# Nanobody design against a bacterial HEAT repeat domain

This site poses a mixed chemical problem. Its helices expose aliphatic and aromatic side chains with acidic residues among them, while its charged N-terminal strand offers backbone groups for hydrogen bonding. A binder has to cover the nonpolar surface without stranding polar groups that would otherwise face water.

The target is a bacterial HEAT repeat domain-containing protein, possibly a single domain of it, and the binder is a 121-residue nanobody (VHH). None of these binders has been made or assayed, and all structures and binding effects are computed.

Target sequence: MRDRYEPESAFVKAIIAEEVPLSGSEWADHNLQRLIELTRDDIVSNRDWAAFLLAQEDADTPAVRDALLHAASDREAIVRAEAVLGLAKRDALLA

Starting nanobody: EVQLVESGGGTVQPGGSLRLSCEVSGTIFSIYAMGWDRQAPGKQRELVATIFRIGTTAYADSVKGRFAISRDKDKNTVYLEMNNLKPEDTAVYYCDVEEVDLETRARYKSWGQGTQVTVSS

Here is the predicted structure of the unmutated complex.
């Protein structure tokens, strides 16, 4: 009845487990860029999770916002939903 | 355990309307989103509409402008108003809920038993 929803990407699983940092070093900046690139991955669960994780990231950089804007036009409605939520949360925080 | 009780399905003529309801109980973690998926015979399950806790909504392209999702703020009840129904809307419609464990970021999905919607000429 209650199913754990997981991405197919081992990299994304490692981010969820906090084994891969997204801020605080050049390595972390590279990881954040890799996560941004996954918003364009062929696999829906990876795009969904990438948008979800980016939406929760504190950094409100042009690159993160651009990734969410692109995901908001995704062909899959579930990915668009995550992106729209992430953009709305950022607007609420800035207001 | 999560319980999802769907109602409101049935058979209608093309152009008709139906309103689906779903009451959700027994959640353990934060409710992140509530919504509706559907599955037509021989097709993959697809998202129809989602409403997030803060009120943001999303729709499949095939139903935009015809379907409206809403929720009762005081109950964990989600509604789907379906207007201008077409034969291609025929499917089993599943109420769903997504929970998030805020500490671990774990995401969980739960679905109801489904309610049949049939649009026939």
């Amino acid at each position: 009845m209650r199913d754990r929803y997981e991405p197919e990407s081992a990299f994304v699983k490692a981010i969820i487990a906090e084994e891969v940092p997204l801020s605080g070093s050049e390595w972390a900046d590279h990881n954040l860029q890799r996560l941004i690139e996954l918003t364009r991955d062929d696999i829906v669960s990876n795009r969904d999770w990438a948008a979800f994780l980016l939406a929760q990231e504190d950094a409100d950089t042009p690159a993160v916002r651009d990734a969410l804007l692109h995901a908001a036009s995704d062909r899959e409605a579930i990915v668009r939903a995550e992106a729209v939520l992430g953009l709305a949360k950022r607007d609420a925080l800035l207001a | 355990e999560v319980q999802l009780v769907e109602s409101g399905g049935g058979t209608v003529q093309p152009g008709g309307s139906l309103r689906l309801s779903c009451e959700v109980s027994g959640t353990i973690f934060s409710i992140y989103a509530m919504g509706w998926d559907r599955q037509a015979p021989g097709k993959q399950r697809e998202l129809v509409a989602t409403i997030f806790r803060i009120g943001t909504t999303a729709y499949a392209d095939s139903v935009k402008g015809r379907f409206a999702i809403s929720r009762d703020k005081d109950k964990n009840t989600v509604y789907l108003e379906m207007n201008n129904l077409k034969p291609e809307d025929t499917a089993v419609y599943y109420c769903d809920v997504e929970e998030v464990d805020l500490e671990t970021r774990a995401r969980y999905k739960s679905w109801g038993q489904g309610t049949q919607v049939t649009v026939s000429s």

Numbering runs sequentially along each chain and follows no antibody scheme. Every replacement is in the binder, and each trial is compared with the parent sequence, meaning the best design up to that point.

## The starting contacts of CDR1, CDR2 and CDR3

There is reason to expect that Ile28Tyr/Thr56Trp, the first trial, weakens binding. In the parent, Ile28 of CDR1 rests against the target's Arg2, and Thr56 of CDR2 only grazes the target's Val84 and Leu85. Both replacements add aromatic bulk, which may be hard to accommodate, but the variant cannot be placed reliably enough to tell.

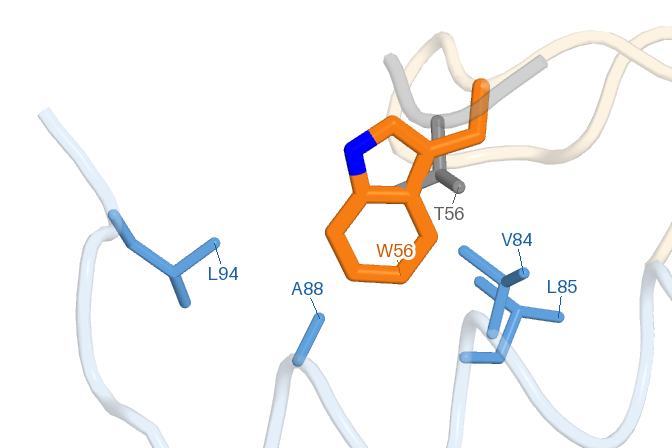
Thr56Trp near target Val84 and Leu85, with the old side chain gray, the new one orange and the target's residues blue. Throughout, dashed lines are the polar contacts of just the one model drawn; the text follows the consensus of the predictions, so the two can differ.

With Phe52Ile/Arg107Thr, the binder is predicted to hold the target more loosely. Its Phe52, in CDR2, covers target Ala81 and Leu85. Its Arg107, in CDR3, pairs backbone to backbone with target Tyr5, lies against target Tyr5, Trp49 and Phe52, and forms salt bridges with target Asp48 and Glu82. Threonine has neither that reach nor that charge, a plausible reason why no dependable complex emerges, although the lost aromatic ring may also contribute.

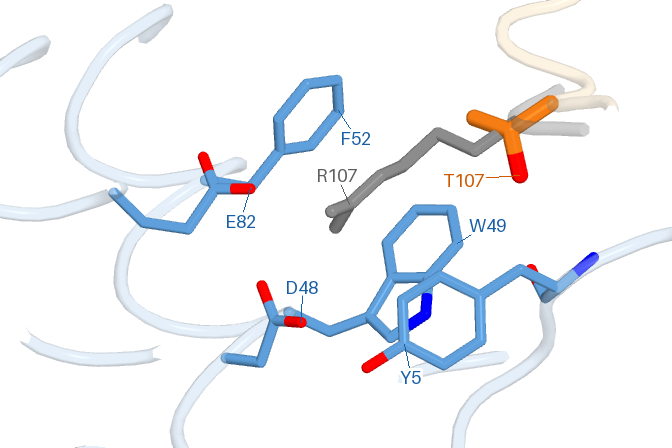
Arg107Thr overlaid on the parent's pose, with target Tyr5, Asp48, Trp49, Phe52 and Glu82.

Phe52Met/Ile54Leu/Arg107Asp/Tyr108Arg, compared with the parent sequence, is predicted to reduce affinity. The CDR2 replacements reshape side chains that touch target Leu85. In CDR3, Asp107 would bring negative charge toward the target's acids, and Arg108 would put positive charge where tyrosine lies against target Arg2 and Arg4. Repulsion is plausible at either place, but the binding geometry is unresolved.

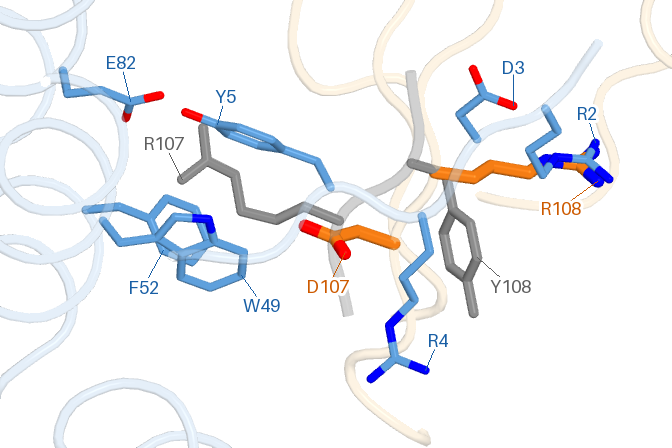
Arg107Asp/Tyr108Arg overlaid on the parent's pose, with target Arg2, Arg4, Tyr5 and Glu82.

Versus the parent sequence, Tyr32Phe is expected to be the weaker binder. Tyr32 of CDR1 contacts target Phe52, Glu82 and Leu85 and hydrogen-bonds to Glu82. Only the hydroxyl is removed, yet the placement becomes uncertain, suggesting that this bond matters in the starting interface.

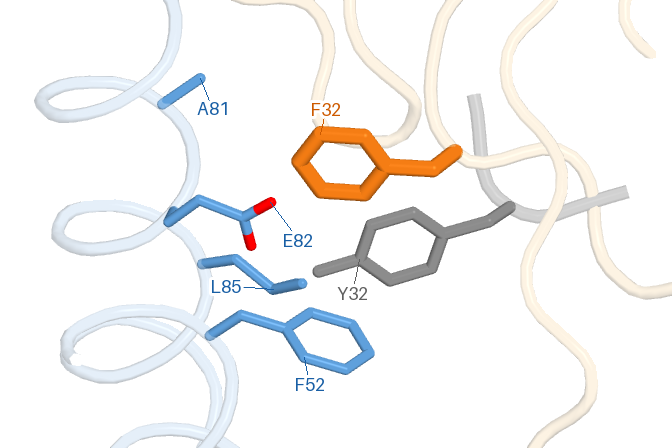
Tyr32Phe beside target Phe52, Ala81, Glu82 and Leu85.

There is reason to expect weaker binding from Gly26Tyr/Ile28Val/Arg107Lys/Ser110Tyr. The parent's Gly26, Ile28 and Ser110 all sit by target Arg2, where this trial adds rings and shortens the isoleucine. Lys107 keeps the positive charge but lacks the flat guanidinium group that suits both aromatic faces and carboxylates. Without a trustworthy model of the complex, these effects cannot be separated.

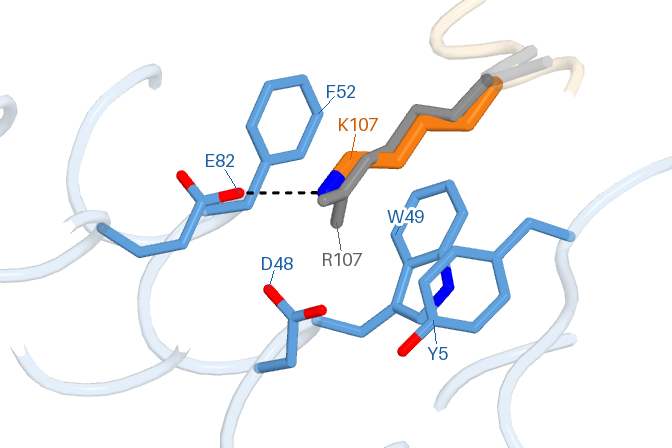
Arg107Lys among target Tyr5, Asp48, Trp49, Phe52 and Glu82.

Once Ile54Thr/Ala58Ser/Tyr108Phe/Lys109Arg is introduced, predicted binding loosens. Thr54 and Ser58 put hydroxyls where CDR2 meets target Leu85 and Ala81, which offer no side-chain hydrogen bonds. The CDR3 replacements are conservative, affecting Tyr108 against the target's arginines and Lys109, which pairs with the backbone of target Asp3 and touches Tyr5. Added polarity in CDR2 is one possible cause, though the variant's contacts remain undefined.

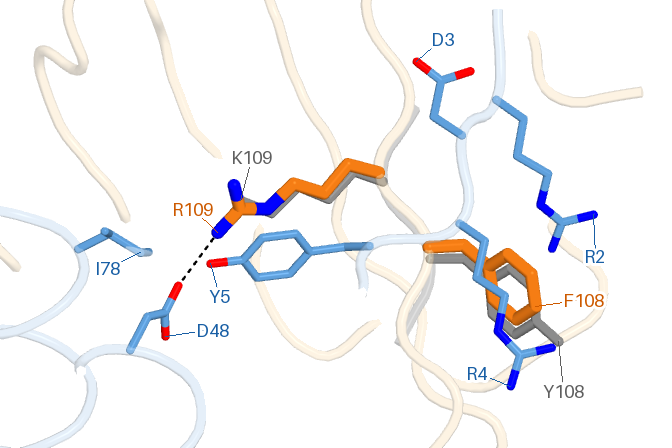
Lys109Arg/Tyr108Phe near target Arg2, Asp3, Arg4 and Tyr5.

Tyr32Phe/Phe52Tyr/Arg107Gly/Ser110Asn is predicted to reduce affinity relative to the parent sequence. It removes both the binder's hydroxyl and its arginine from target Glu82, adds a hydroxyl near target Ala81 and Leu85, and alters a marginal contact with target Met1 and Arg2. No clear docking arrangement results, perhaps because Glu82 loses its partners.

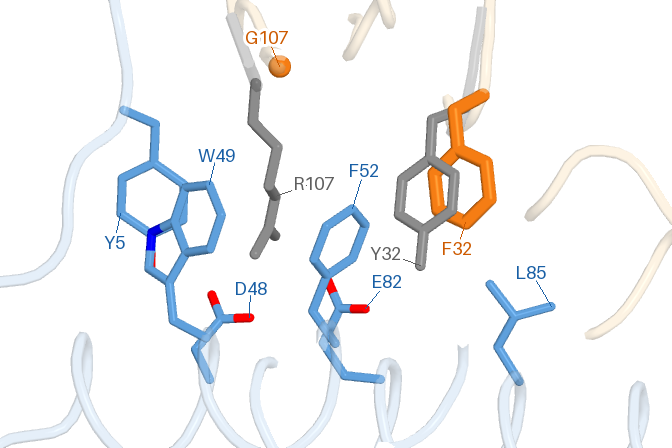
Tyr32Phe/Arg107Gly overlaid on the parent's pose, with target Asp48, Trp49, Phe52, Glu82 and Leu85.

## CDR3 and the surface around the target's Glu82

Versus the parent sequence, Glu98Arg/Val100Asn/Asp101Tyr/Leu102Pro is predicted to be the stronger binder, and it becomes the new parent. Glu98 sits close to the like-charged target Glu82, whereas Arg98 removes that pairing and lies against target Ile78. Asn100 keeps valine's contact with target Phe52 and adds a hydrogen bond to Glu82. At positions previously without steady contact, Tyr101 brushes target Arg2 and Pro102 meets target Gln56.

Elsewhere, the binder's Arg105 reaches target Ile16, its Tyr108 hydrogen-bonds to target Arg4, and its Trp111 pairs with the backbone of target Met1. Packing is lost between binder Ile28 and target Arg2, binder Tyr32 and target Phe52, and binder Phe52 and target Leu85. A more favorable environment for Glu82 is a reasonable explanation for the gain, but no replacement is tested alone.

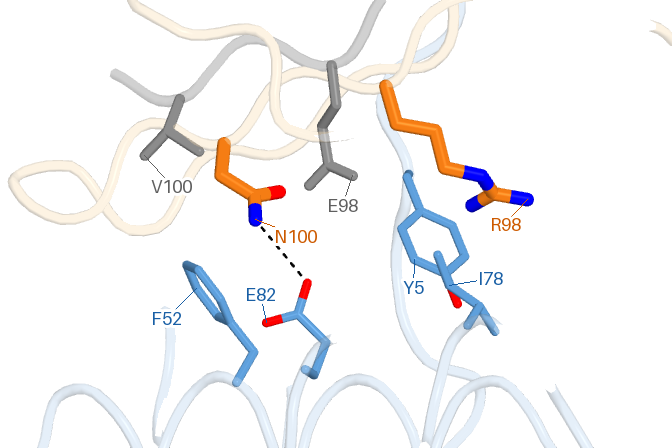
Val100Asn/Glu98Arg with target Tyr5, Phe52, Ile78 and Glu82.

There is reason to expect that Tyr101Arg/Arg107Val makes binding much weaker. Arg101 would carry positive charge toward target Arg2, which Tyr101 only skims. Val107 cannot reproduce arginine's salt bridges or its long reach across the target's aromatic residues. That loss seems the likelier cause, although the variant has no reliable placement to confirm it.

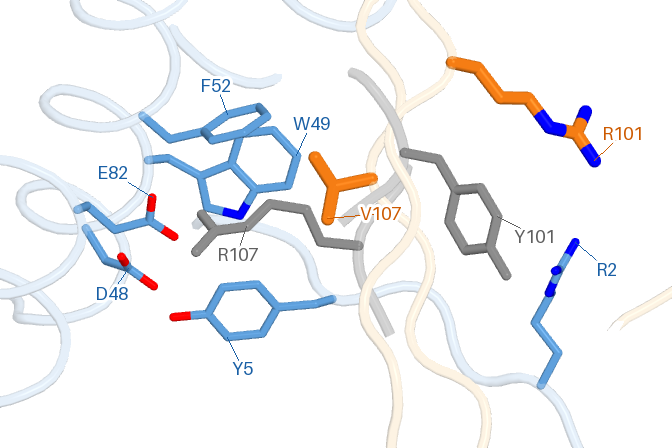
Arg107Val/Tyr101Arg with target Arg2, Tyr5, Asp48, Trp49, Phe52 and Glu82.

## The helix from the target's Ala77 to Leu85

With Arg53Ser/Thr56Leu, the binder is predicted to grip the target more tightly, and both replacements are carried forward. Neither CDR2 position makes steady contact in the parent. Ser53 now grazes target Leu85, and Leu56 lightly touches target Ala77 and Ala81. Shedding a charge and adding a hydrophobic side chain may suit this nonpolar face, but such light contacts do not explain the gain well.

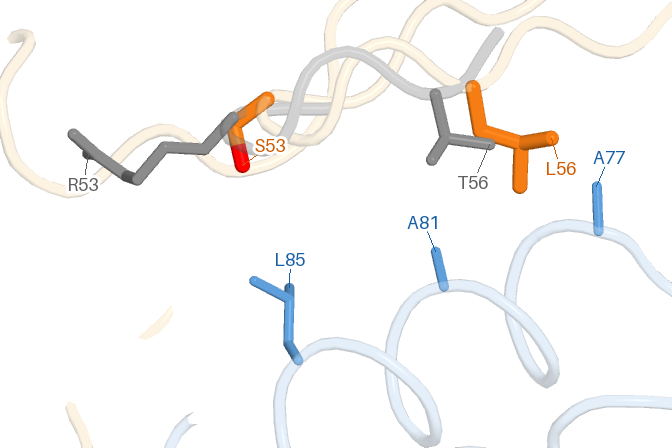
Thr56Leu/Arg53Ser near target Ala77, Ala81 and Leu85.

Tyr32Phe, compared with the current parent sequence, is predicted to enhance affinity greatly, and it is kept. In this parent, Tyr32 contacts only target Leu85 and no longer hydrogen-bonds to Glu82. Phe32 settles against target Ile78, Ala81, Glu82 and Leu85, while the binder's Leu56 closes onto target Ala77.

The same replacement is predicted to weaken the starting design, so its context matters. With the binder's Asn100 now bonding to Glu82, the hydroxyl has plausibly turned from a useful partner into a polar burden on a largely nonpolar patch.

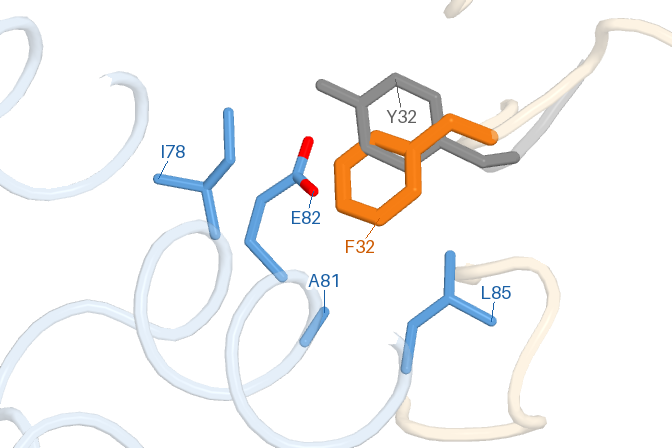
Tyr32Phe against target Ile78, Ala81, Glu82 and Leu85.

## The N-terminal strand and the neighboring helices

Versus the parent sequence, Tyr108Ser is expected to be a far weaker binder. Tyr108 lies against target Arg2 and Arg4 and hydrogen-bonds to Arg4. Serine retains a hydroxyl but loses the ring and its reach, and the complex is no longer well defined. A broad aromatic face, a good partner for arginine, appears to be important here.

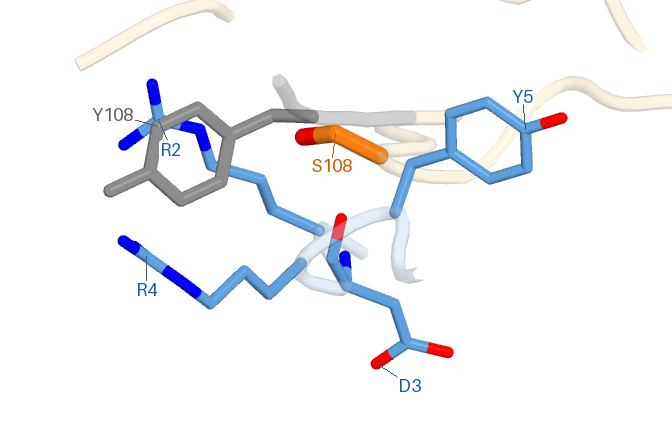
Tyr108Ser overlaid on the parent's pose, with target Arg2, Asp3, Arg4 and Tyr5.

There is reason to expect that Ile54Asn/Leu56Ile/Lys109Asp/Ser110Gly weakens binding greatly. Ile54 covers target Ala81, Val84 and Leu85, but Asn54 merely brushes Leu85. Ile56 trades packing against target Ala77 for a faint touch on Val84. Asp109 loses lysine's contact with target Tyr5 and its backbone bond to target Asp3, only skimming Arg2 and Asp3, and position 110 stays marginal. The binder shifts, and its Glu1 no longer rests against target Arg2. Since contacts erode on both helix and strand, either could be responsible.

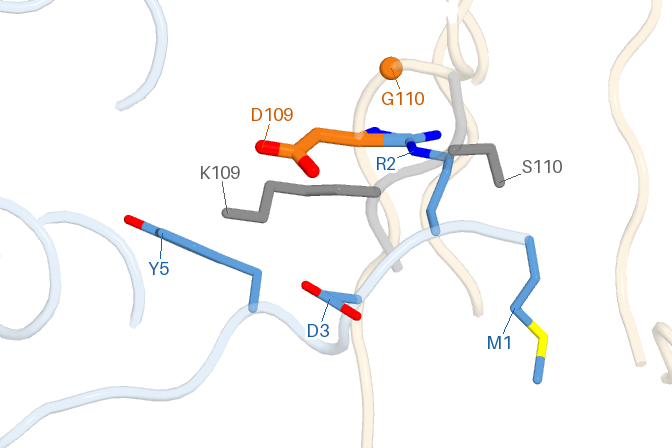
Lys109Asp/Ser110Gly beside target Met1, Arg2, Asp3 and Tyr5.

Once Arg105Leu/Tyr108Trp is introduced, predicted binding is about as before, and the parent sequence stays. Leu105 keeps arginine's packing against target Ile16 and Leu53 without its hydrogen bond to the Ile15 backbone. Trp108 spans target Arg2, Asp3 and Arg4 but lacks the hydrogen bond to Arg4. The binder's Trp111 gains contact with target Arg2, while its Pro102 leaves target Gln56. Packing may matter more than these hydrogen bonds, though opposing effects could be canceling.

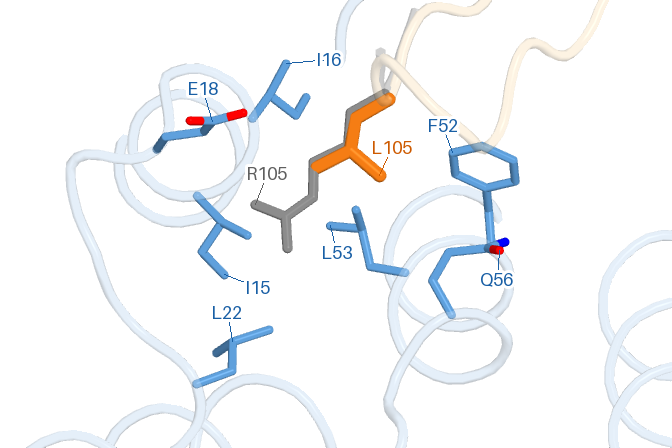
Arg105Leu near target Ile15, Ile16 and Leu53.

Phe32Ile, compared with the parent sequence, is predicted to preserve affinity, and Phe32 is retained. Isoleucine keeps only the contact with target Leu85, giving up Ile78, Ala81 and Glu82, while the binder's Arg107 adds packing against target Asp48. This suggests that the advantage over tyrosine in this background comes more from being nonpolar than from phenylalanine's wider coverage.

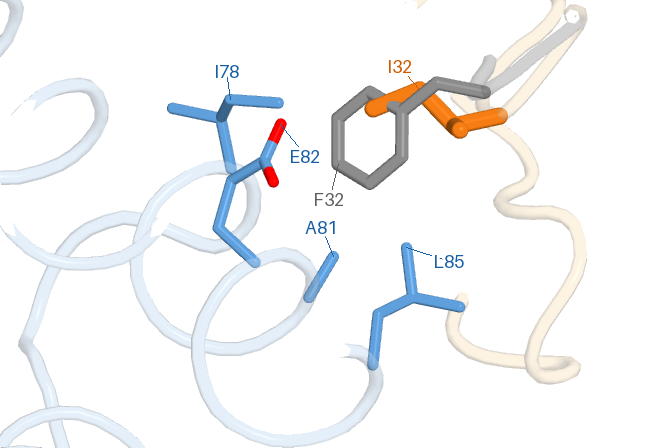
Phe32Ile with target Ile78, Ala81, Glu82 and Leu85.

Versus the parent sequence, Phe52Lys is predicted to be a much weaker binder, so the parent stands. The binder's Phe52 by now covers target Ala77, Ile78 and Ala81. Lysine would substitute a flexible, charged chain on a patch with nothing to neutralize it, which may explain why the variant finds no convincing fit.

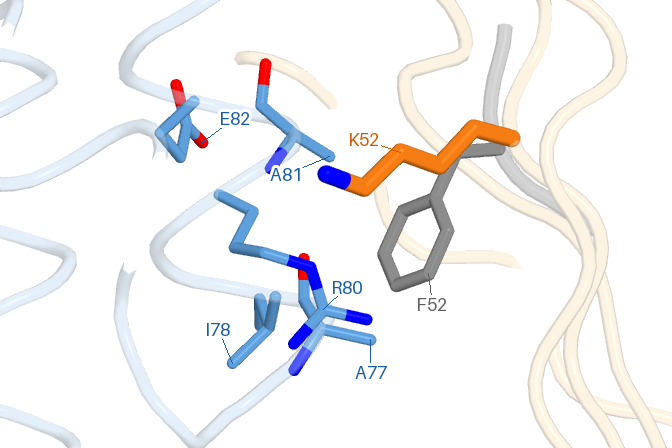
Phe52Lys overlaid on the parent's pose, with target Ala77, Ile78, Arg80, Ala81 and Glu82.

## What the target asks of a binder

The best design carries Tyr32Phe/Arg53Ser/Thr56Leu/Glu98Arg/Val100Asn/Asp101Tyr/Leu102Pro. It is predicted to bind far better than the starting nanobody, and its interface is modeled with confidence.

Final nanobody: EVQLVESGGGTVQPGGSLRLSCEVSGTIFSIFAMGWDRQAPGKQRELVATIFSIGLTAYADSVKGRFAISRDKDKNTVYLEMNNLKPEDTAVYYCDVRENYPETRARYKSWGQGTQVTVSS

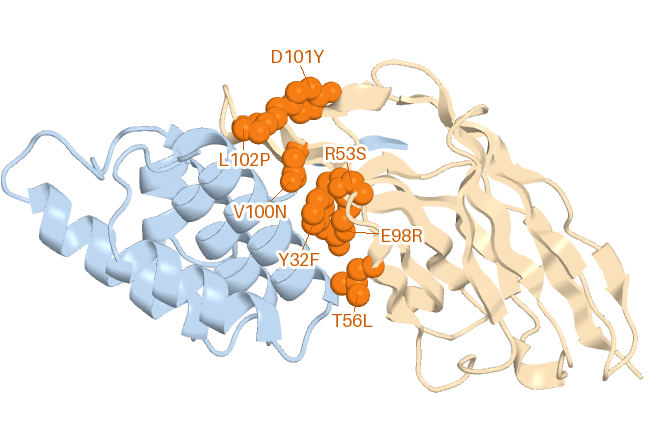
The final complex, with the target pale blue, the binder pale orange and side chains that differ from the start as orange spheres.

On the target helix from Ala77 to Leu85, the predictions favor nonpolar cover from the binder's Phe32, Phe52, Ile54 and Leu56. Position 32 also accepts isoleucine, but loss of its tyrosine hydroxyl is favored only in the later background, where Asn100 bonds to target Glu82.

Around target Asp48 and Glu82, they favor positive or hydrogen-bonding partners, with Arg107 bridging the acids, Asn100 alongside and Arg98 in place of glutamate. Every variant lacking Arg107 is predicted to bind more weakly, although each carries other replacements too.

Along the target's N-terminal strand, they favor backbone pairing through binder positions 107, 109 and 111, with tyrosine or possibly tryptophan at 108 against the target's arginines. Binder position 105 appears to accept arginine or leucine against target Ile16 and Leu53.

The clearest things to avoid, according to the predictions, are lysine at binder position 52 and a small side chain such as serine at 108. Evidence from combined replacements also argues against polar residues at 54 and acidic residues at 98, 107 or 109.